The target is a STAS/SEC14 domain-containing protein from Sphingomonas.

Target sequence: MIAPTYFIEPDAANEFLRLTLTGDWDVAISQRFAADVARTLREMIGQGARPGHLRTLIDMRRKSLLPQNAAAEFAKMVRPDSPSKRIAMLVSGAIHRLQARRMSGERHQVFGSEEAAMAWLMDPSAPPRVFDMAAASAG

Starting binder sequence: PSPRHRRDADGRPYIYYDAAEETEEDEREAEEAAREVAALLKSGTYEGYIVRFILYILYIFNFHFFN

In silico complex, binder last:
């Protein structure tokens, strides 16, 4: 068992967010992480980051085990629309080979190498997600 | 103090969490996070949409990958 860790590294000036997840996660750690990400996003928006223009790298290469109770807690979730310009999910090579087709979408993709993920994320031609600014301003 | 809120060598802020460094305050924080996440998942805010997408990704990788 590997103790869960995470890093949340915002770069509001470049509208970029790096998330690094390691170890064996459960629901409690996932909720703590989500709360910290939400707080970080509020700060990034306060510093001028624009909703819908965010590029996010989620590095899960060293996240190895499934939480035992995660399925029940999250089974109710409806597949959400991505609110970001691009989201890259960086996974181990074995997971990449298994998940690439299932997780591919217009605004999110799975990668086995950080170089490929960053090249795709930083494509200057990527269109922003048009996002309702009224919801962000009300927050 | 919050040991999760750090700055790198260039002064840029980041958050680091390590469960191996658990304290009694961490349990209260976990309960507060659960409540905050529940509220975010019901919100129409940008950060609520991001959190919902991130938790969905974690759900997919944590459950359906190994079924």
């Amino acid at each position: 068992m590997i103790a869960p860790t995470y890093f949340i590294e915002p770069d509001a000036a470049n509208e970029f967010l790096r998330l690094t997840l390691t170890g064996d996660w459960d629901v409690a750690i996932s909720q703590r992480f989500a709360a910290d990400v939400a707080r970080t996003l509020r700060e990034m928006i306060g510093q001028g980051a624009r909703p819908g223009h965010l590029r996010t790298l989620i590095d899960m290469r060293r996240k190895s085990l499934l939480p035992q109770n995660a399925a029940a807690e999250f089974a109710k979730m409806v597949r959400p629309d991505s609110p970001s310009k691009r989201i890259a999910m960086l996974v181990s090579g074995a997971i990449h080979r298994l998940q690439a087709r299932r997780m591919s979408g217009e605004r999110h993709q799975v990668f086995g190498s950080e170089e490929a993920a960053m090249a795709w994320l930083m494509d200057p031609s990527a269109p922003p997600r048009v996002f309702d600014m009224a919801a962000a301003s009300a927050g | 103090p919050s040991p999760r809120h750090r700055r790198d060598a260039d002064g840029r802020p980041y958050i680091y969490y390590d469960a191996a460094e658990e304290t009694e305050e961490d349990e209260r924080e976990a309960e507060e996070a659960a409540r905050e996440v529940a509220a975010l998942l019901k919100s129409g805010t940008y950060e609520g949409y991001i959190v919902r997408f991130i938790l969905y990704i974690l759900y997919i990788f944590n459950f359906h990958f190994f079924n």

All structures and outcomes described here are computed predictions, and none has been measured.

## Mutant Y17N/A20L/F61Y

Binder Tyr17, on a strand, pairs its backbone with target Tyr6 and packs against Tyr6, Ile29 and Arg32. Binder Ala20 grazes target Ala3, while Phe61, on the binder's second helix, meets target Met60, Val91, Ile95 and Met103. Owing to Y17N/A20L/F61Y, the predicted complex weakens sharply. No reliable binding arrangement emerges, so new contacts cannot be assigned. Losing the ring beside the paired strands may matter, but no swap is isolated. The starting design remains the current lead.

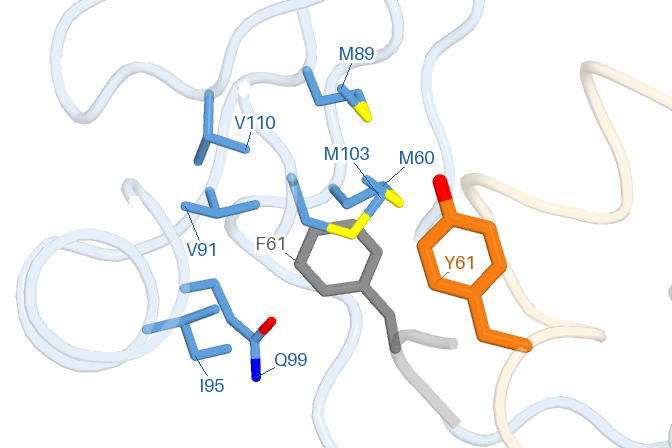
F61Y, overlaid on the starting pose near target Met60, Val91, Ile95 and Met103, with the old side chain gray, the new one orange and target residues blue. Throughout, dashed lines are the polar contacts of just the one model drawn; the text goes by what most predictions agree on, which may be fewer bonds.

## Mutant D18N

Asp18, on the binder's pairing strand, rests against target Thr5. Introduced into this binder, D18N is a predicted improvement for binding. Asn18 keeps that contact, and binder Tyr16 now reaches the same threonine. A neutral amide may be easier to accommodate here than a charged carboxylate of similar shape. This mutant becomes the current lead.

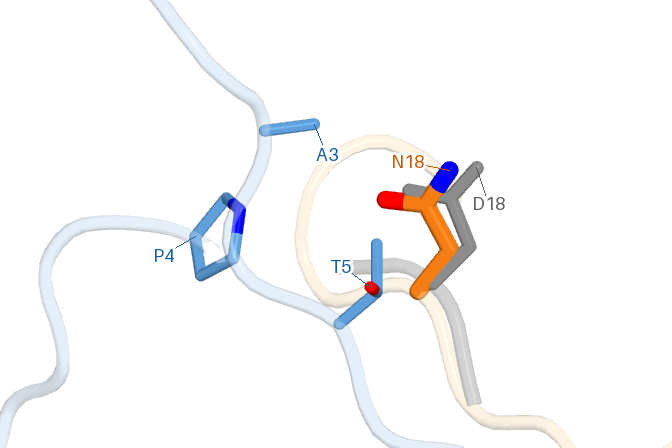
D18N beside target Ala3, Pro4 and Thr5.

## Mutant Y46F/I54L

On the binder's second helix, Tyr46 touches target Ile45, Pro51, Pro83 and Phe131 and hydrogen-bonds to the Gly52 backbone. Binder Ile54 contacts target Phe33 and Val37. Our calculations indicate that Y46F/I54L favors complex formation. Phe46 gives up the hydrogen bond and target Ile45 but gains target Leu41 and Leu54, while binder Leu54 adds target Leu19. Both may fit this hydrophobic surface more closely, though their contributions cannot be separated. Both swaps enter the current lead.

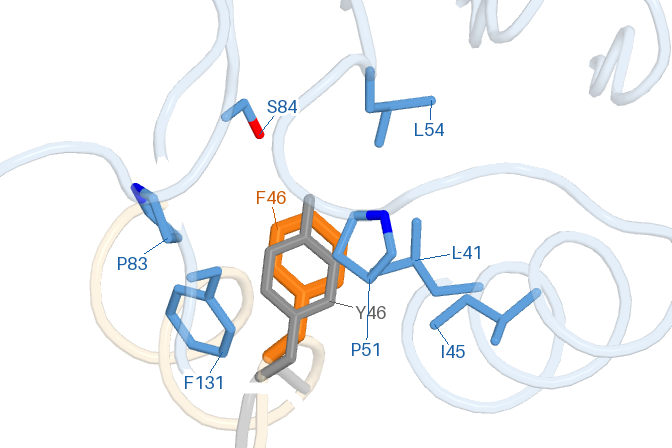
Y46F among target Leu41, Ile45, Pro51, Leu54, Pro83 and Phe131.

## Mutant E36Q/E47Y

Glu36, on the binder's first helix, touches target Ala35 and forms salt bridges with Arg39 and Arg42. Glu47, on the second, also pairs with target Arg42 and contacts Ala38 and Leu41. For E36Q/E47Y, the computed call is that binding is down. Gln36 only brushes target Ala35, and Tyr47 lies against target Leu41, Arg42 and Ile45. The added packing probably cannot repay the lost charge pairing, and the mutant is dropped.

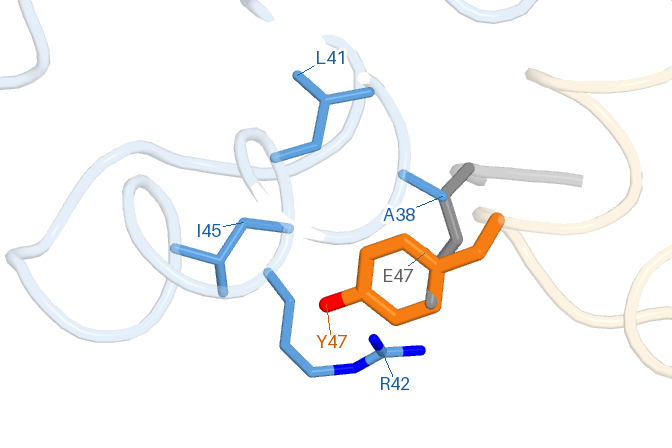
E47Y beside target Ala38, Leu41, Arg42 and Ile45.

## Mutant I50F

Ile50, on the binder's second helix, contacts target Leu41 and Pro83. With I50F, the predicted complex holds about as well as before. The ring retains target Leu41, leaves Pro83 and reaches Leu17, Val37, Leu54 and Thr56. The site evidently has room for an aromatic group, but broader contact alone brings no clear gain. The current lead keeps Ile50.

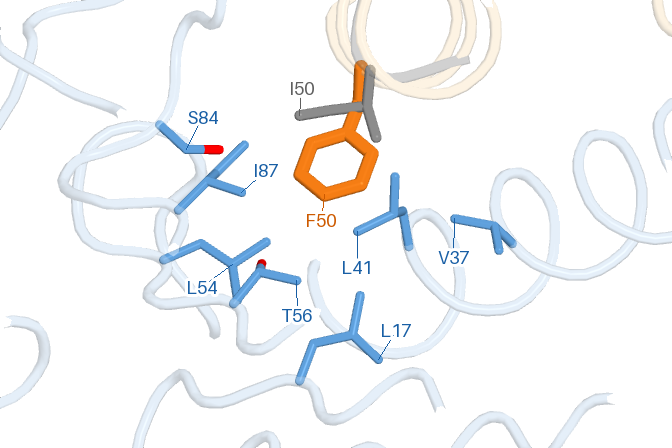
I50F among target Leu17, Val37, Leu41, Leu54 and Thr56.

## Mutant F46Y/Y59L/F61Y

All these positions lie on the binder's second helix. Phe46 contacts target Leu41, Pro51, Leu54, Pro83 and Phe131; Tyr59 contacts target Ala71 and Phe74; and Phe61 contacts target Leu65, Ile95, Gln99 and Met103. Introduced together, F46Y/Y59L/F61Y is a predicted setback for binding. Tyr46 trades target Leu41 and Leu54 for Ile45, Leu59 leaves target Phe74 for Ala75 and Val78, and Tyr61 hydrogen-bonds to the target Lys63 backbone. Lost aromatic packing or a partly buried hydroxyl could be responsible. None of the swaps is kept.

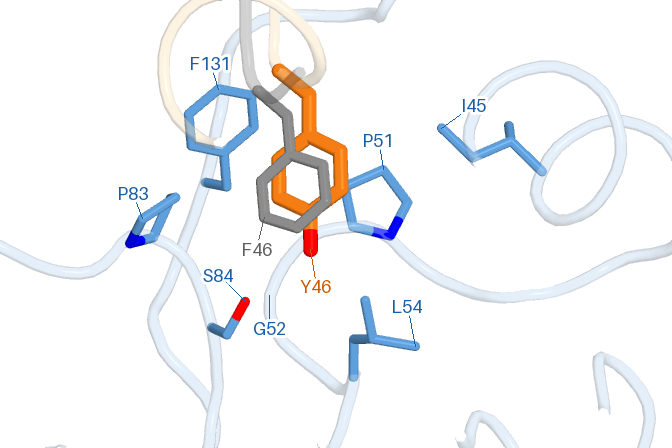
F46Y near target Ile45, Pro51, Leu54, Pro83 and Phe131.

## Mutant Y59F

Binder Tyr59 lies against target Ala71 and Phe74. Our calculations indicate that Y59F is roughly neutral toward complex formation. Phe59 makes only glancing contact with target Phe74, and binder Phe61 loses target Ile95. The hydroxyl seems to contribute little, and the current lead is unchanged.

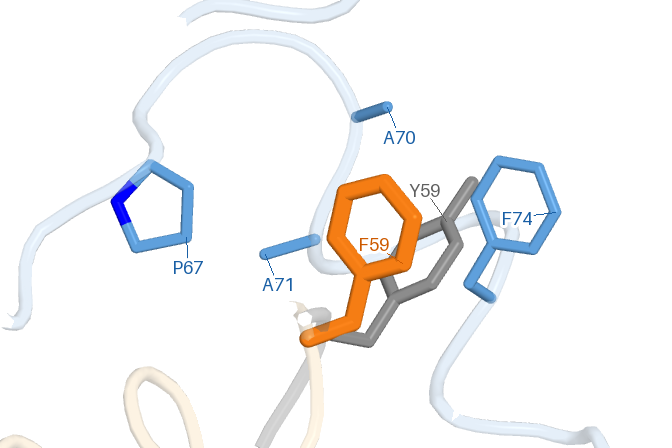
Y59F beside target Ala71 and Phe74.

## Mutant E29L

Glu29, on the binder's first helix, forms a salt bridge with target Arg32. The prediction for E29L is that binding is down. Leucine still touches the arginine but cannot balance its charge. Binder Asp26 takes up a salt bridge with it, apparently without making good the loss. Glu29 stays.

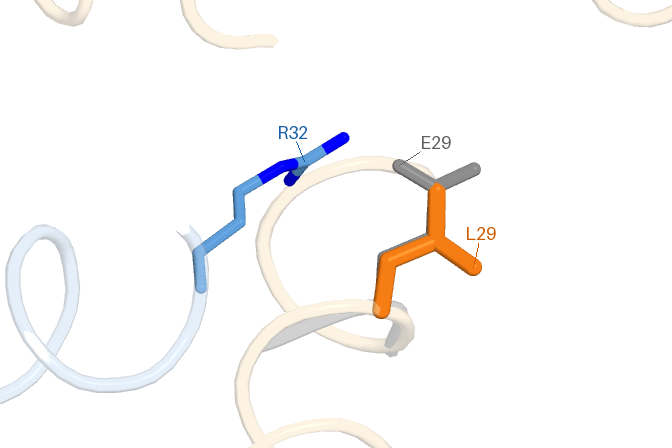
E29L beside target Arg32.

## Mutant L40K

Leu40, on the binder's first helix, packs against target Ala38. Owing to L40K, the modelled complex weakens greatly. Lys40 keeps that contact, but binder Glu36 loses its salt bridge to target Arg42, and binder Phe46 and Glu47 lose target Leu54 and Leu41, respectively. A positive charge so near the target's arginine probably disturbs both charge pairing and neighboring packing. The swap is discarded.

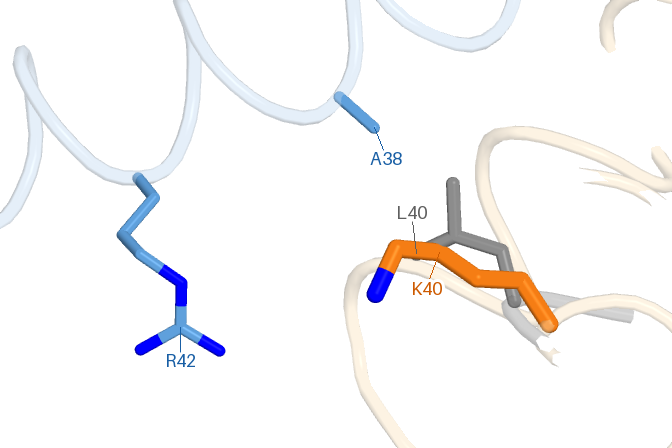
L40K near target Ala38 and Arg42.

## Mutant S43R/I60K

Ser43, on the binder's first helix, has no persistent target contact, while Ile60, on the second, touches target Met103. In this binder, S43R/I60K is an expected setback for binding. Arg43 skims the target's terminal Gly139, and Lys60 remains against target Met103. Lysine may be a poor partner for methionine, especially with target Arg102 nearby, but either swap could carry the cost. Neither is retained.

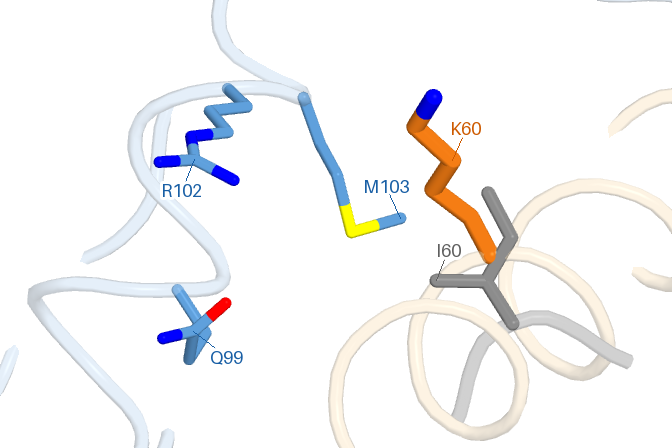
I60K near target Gln99, Arg102 and Met103.

## Mutant P13R/V37T/F65D

Pro13, on the binder's pairing strand, lightly touches target Pro10. Val37, on its first helix, contacts target Gln31, and Phe65, near its C-terminus, contacts target Val27. Our calculations indicate that P13R/V37T/F65D disfavors complex formation. Arg13 forms a salt bridge with target Glu43, and Thr37 hydrogen-bonds to the target Gln31 backbone and touches Ala34, but Asp65 finds no steady partner. The new polar interactions may not offset the lost hydrophobic character. The current lead stands.

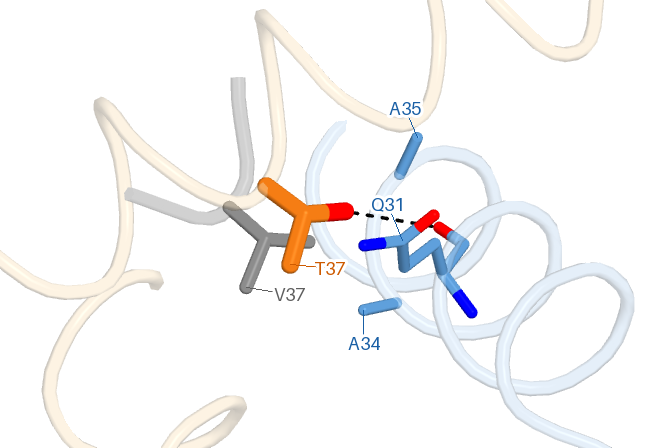
V37T beside target Gln31, Ala34 and Ala35.

## Mutant Y16M/F65Y

Tyr16, on the binder's pairing strand, covers target Thr5 and Phe7, and binder Phe65 touches target Val27. The computed call for Y16M/F65Y is that binding is down. Met16 retains only target Phe7, while Tyr65 shifts onto target Asp24, Trp25 and Asp26, hydrogen-bonding to Asp24. Reduced coverage of the target's strand is a plausible, though not isolated, cause. Both swaps are set aside.

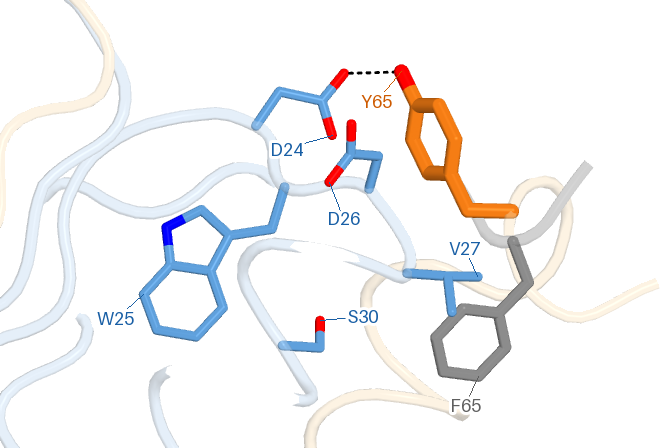
F65Y near target Asp24, Trp25, Asp26 and Val27.

## Mutant L54F

Binder Leu54 sits against target Leu19, Phe33 and Val37. Owing to L54F, the predicted complex weakens. The ring leaves target Phe33 and extends to Thr56 and Ile58, while binder Phe46 loses target Leu41. Phenylalanine may be too bulky to sit here without displacing its neighbors. The current lead keeps leucine.

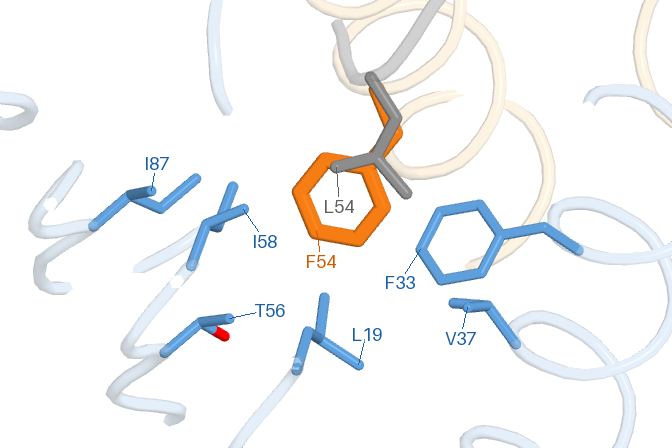
L54F among target Leu19, Phe33, Val37, Thr56 and Ile58.

## Mutant Y17N/E29Y/F61I

Binder Tyr17 pairs with target Tyr6 and touches Ile29 and Arg32, the salt-bridge partner of binder Glu29. Binder Phe61 contacts target Leu65, Ile95, Gln99 and Met103. Introduced together, Y17N/E29Y/F61I is a major predicted setback for binding. Again, no dependable arrangement is found. Y17N is common to both such cases, whereas F61Y without it still gave a defined complex, so suspicion falls on losing Tyr17, although that swap is never tested alone. Nothing is carried forward.

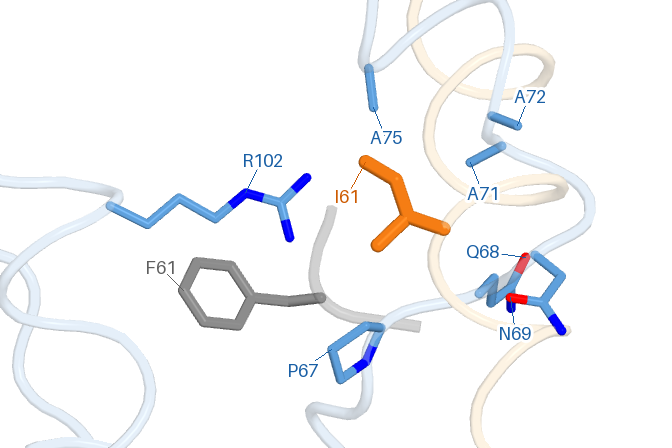
F61I, overlaid on the current lead's pose, with target Pro67, Gln68, Ala71, Ala75 and Arg102.

## Mutant F46Y/I50V

Binder Phe46 contacts target Leu41, Pro51, Leu54, Pro83 and Phe131, sharing Leu41 and Pro83 with binder Ile50. Our calculations indicate that F46Y/I50V is approximately neutral toward complex formation. Tyr46 exchanges target Leu41 for Ile45, and Val50 keeps the isoleucine's partners. This region seems tolerant of modest changes, which cautions against crediting or blaming position 46 alone in earlier mutants. The current lead is unchanged.

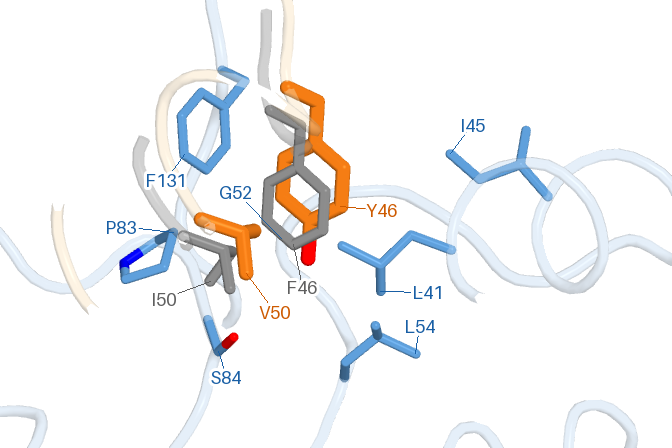
F46Y/I50V near target Leu41, Ile45, Leu54, Pro83 and Phe131.

## Mutant Y16H

Binder Tyr16 spans target Thr5 and Phe7. For Y16H, the modelled verdict is that binding is down. Like methionine earlier, histidine keeps target Phe7 but loses Thr5, and binder Phe61 also loses target Ile95. Tyrosine's larger ring probably covers the strand better, and it is retained.

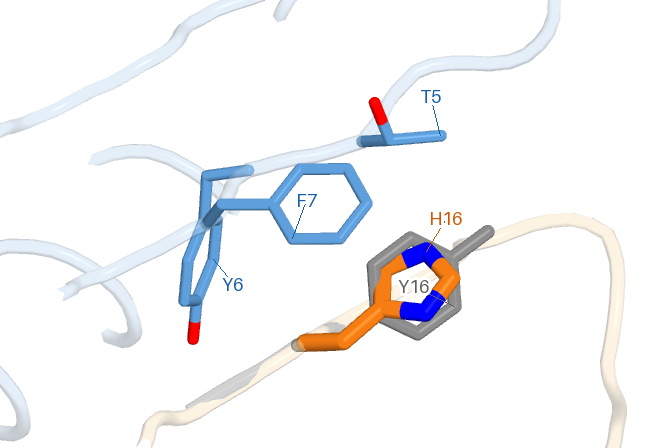
Y16H beside target Thr5, Tyr6 and Phe7.

## Mutant H5W/I15V/I50F

His5, in a binder loop, has no lasting target contact. Binder Ile15 pairs its backbone with target Ile8 and touches Ile8 and Asp36, while binder Ile50 contacts target Leu41 and Pro83. Owing to H5W/I15V/I50F, the predicted complex strengthens. Trp5 settles against target Thr40 and Glu43, Val15 preserves the strand contacts, and Phe50 adds target Leu17, Val37, Leu54 and Thr56. Binder Ser2 now hydrogen-bonds to target Asp36, while binder Arg4 loses its salt bridge there but escapes the like charge of target Arg39.

Because I50F alone was neutral, the gain probably requires at least one of the other swaps, with the new tryptophan contact a plausible contributor. All three enter the current lead.

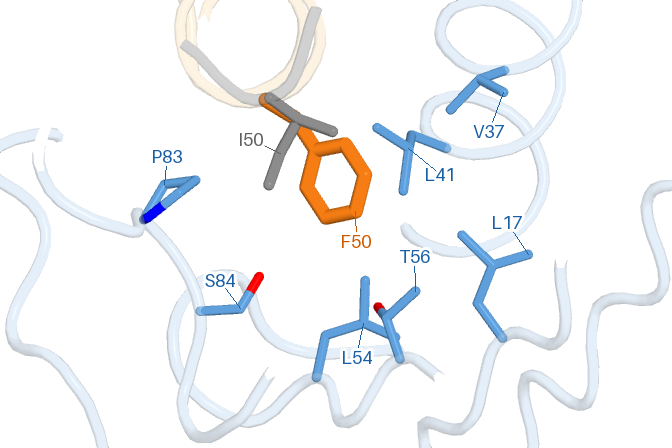
I50F among target Leu17, Val37, Leu41, Leu54, Thr56 and Pro83.

## Mutant N18D/A19L

Binder Asn18 touches target Thr5, and Ala19, in the following loop, packs against target Pro4 and shares a backbone hydrogen bond with it. Introduced into this binder, N18D/A19L is a predicted setback for binding. Both positions keep their partners, so the local contacts do not explain the result. It agrees with the earlier preference for asparagine, although Leu19 may also contribute. Neither swap is kept.

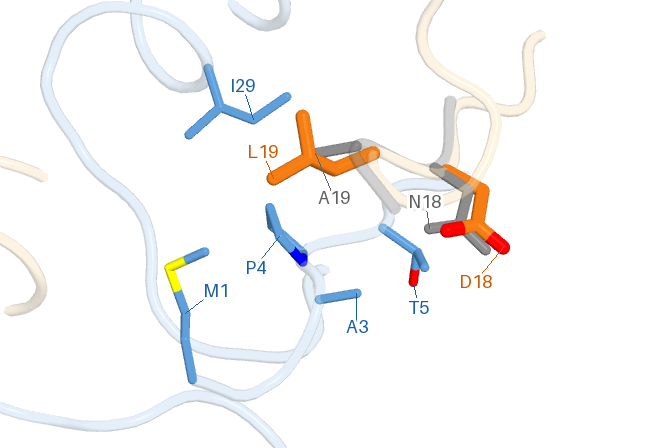
N18D/A19L beside target Ala3, Pro4 and Thr5.

## Final design and target preferences

The best design carries H5W/I15V/D18N/Y46F/I50F/I54L. It is predicted to bind far better than the starting design, with a confidently modelled interface.

Final binder sequence: PSPRWRRDADGRPYVYYNAAEETEEDEREAEEAAREVAALLKSGTFEGYFVRFLLYILYIFNFHFFN

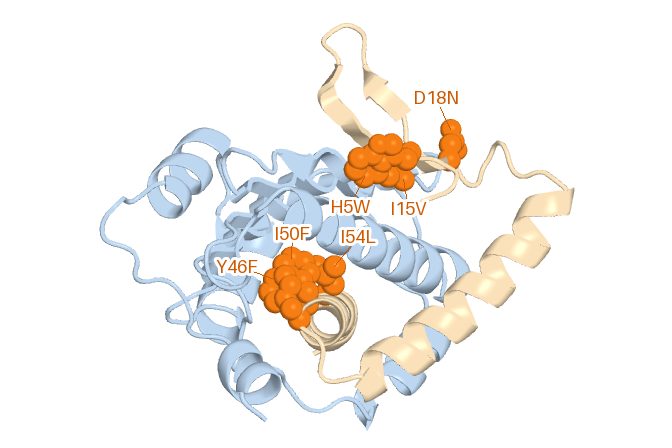
The whole final complex, with the target pale blue, the binder pale orange and side chains that differ from the start as orange spheres.

The predictions favor a binder strand paired with target Pro4, Tyr6 and Ile8, carrying tyrosine at binder positions 16 and 17 and neutral asparagine at 18. Tryptophan at binder position 5 extends the interface to target Thr40 and Glu43, although its benefit is not isolated.

On the binder's second helix, they favor hydrophobic side chains: an aromatic ring at 46, leucine rather than phenylalanine at 54, and phenylalanine at 50, where smaller residues are also tolerated. These cover the target surface around Leu19, Val37, Leu41 and Pro83. Binder Ile60 and Phe61 continue the packing around target Met103, and no mutant altering them does better.

Binder glutamates at 29, 36 and 47 suit target Arg32, Arg39 and Arg42. The predictions argue against removing those acids, losing the strand tyrosines and, especially, replacing binder Leu40 with lysine beside this positively charged face.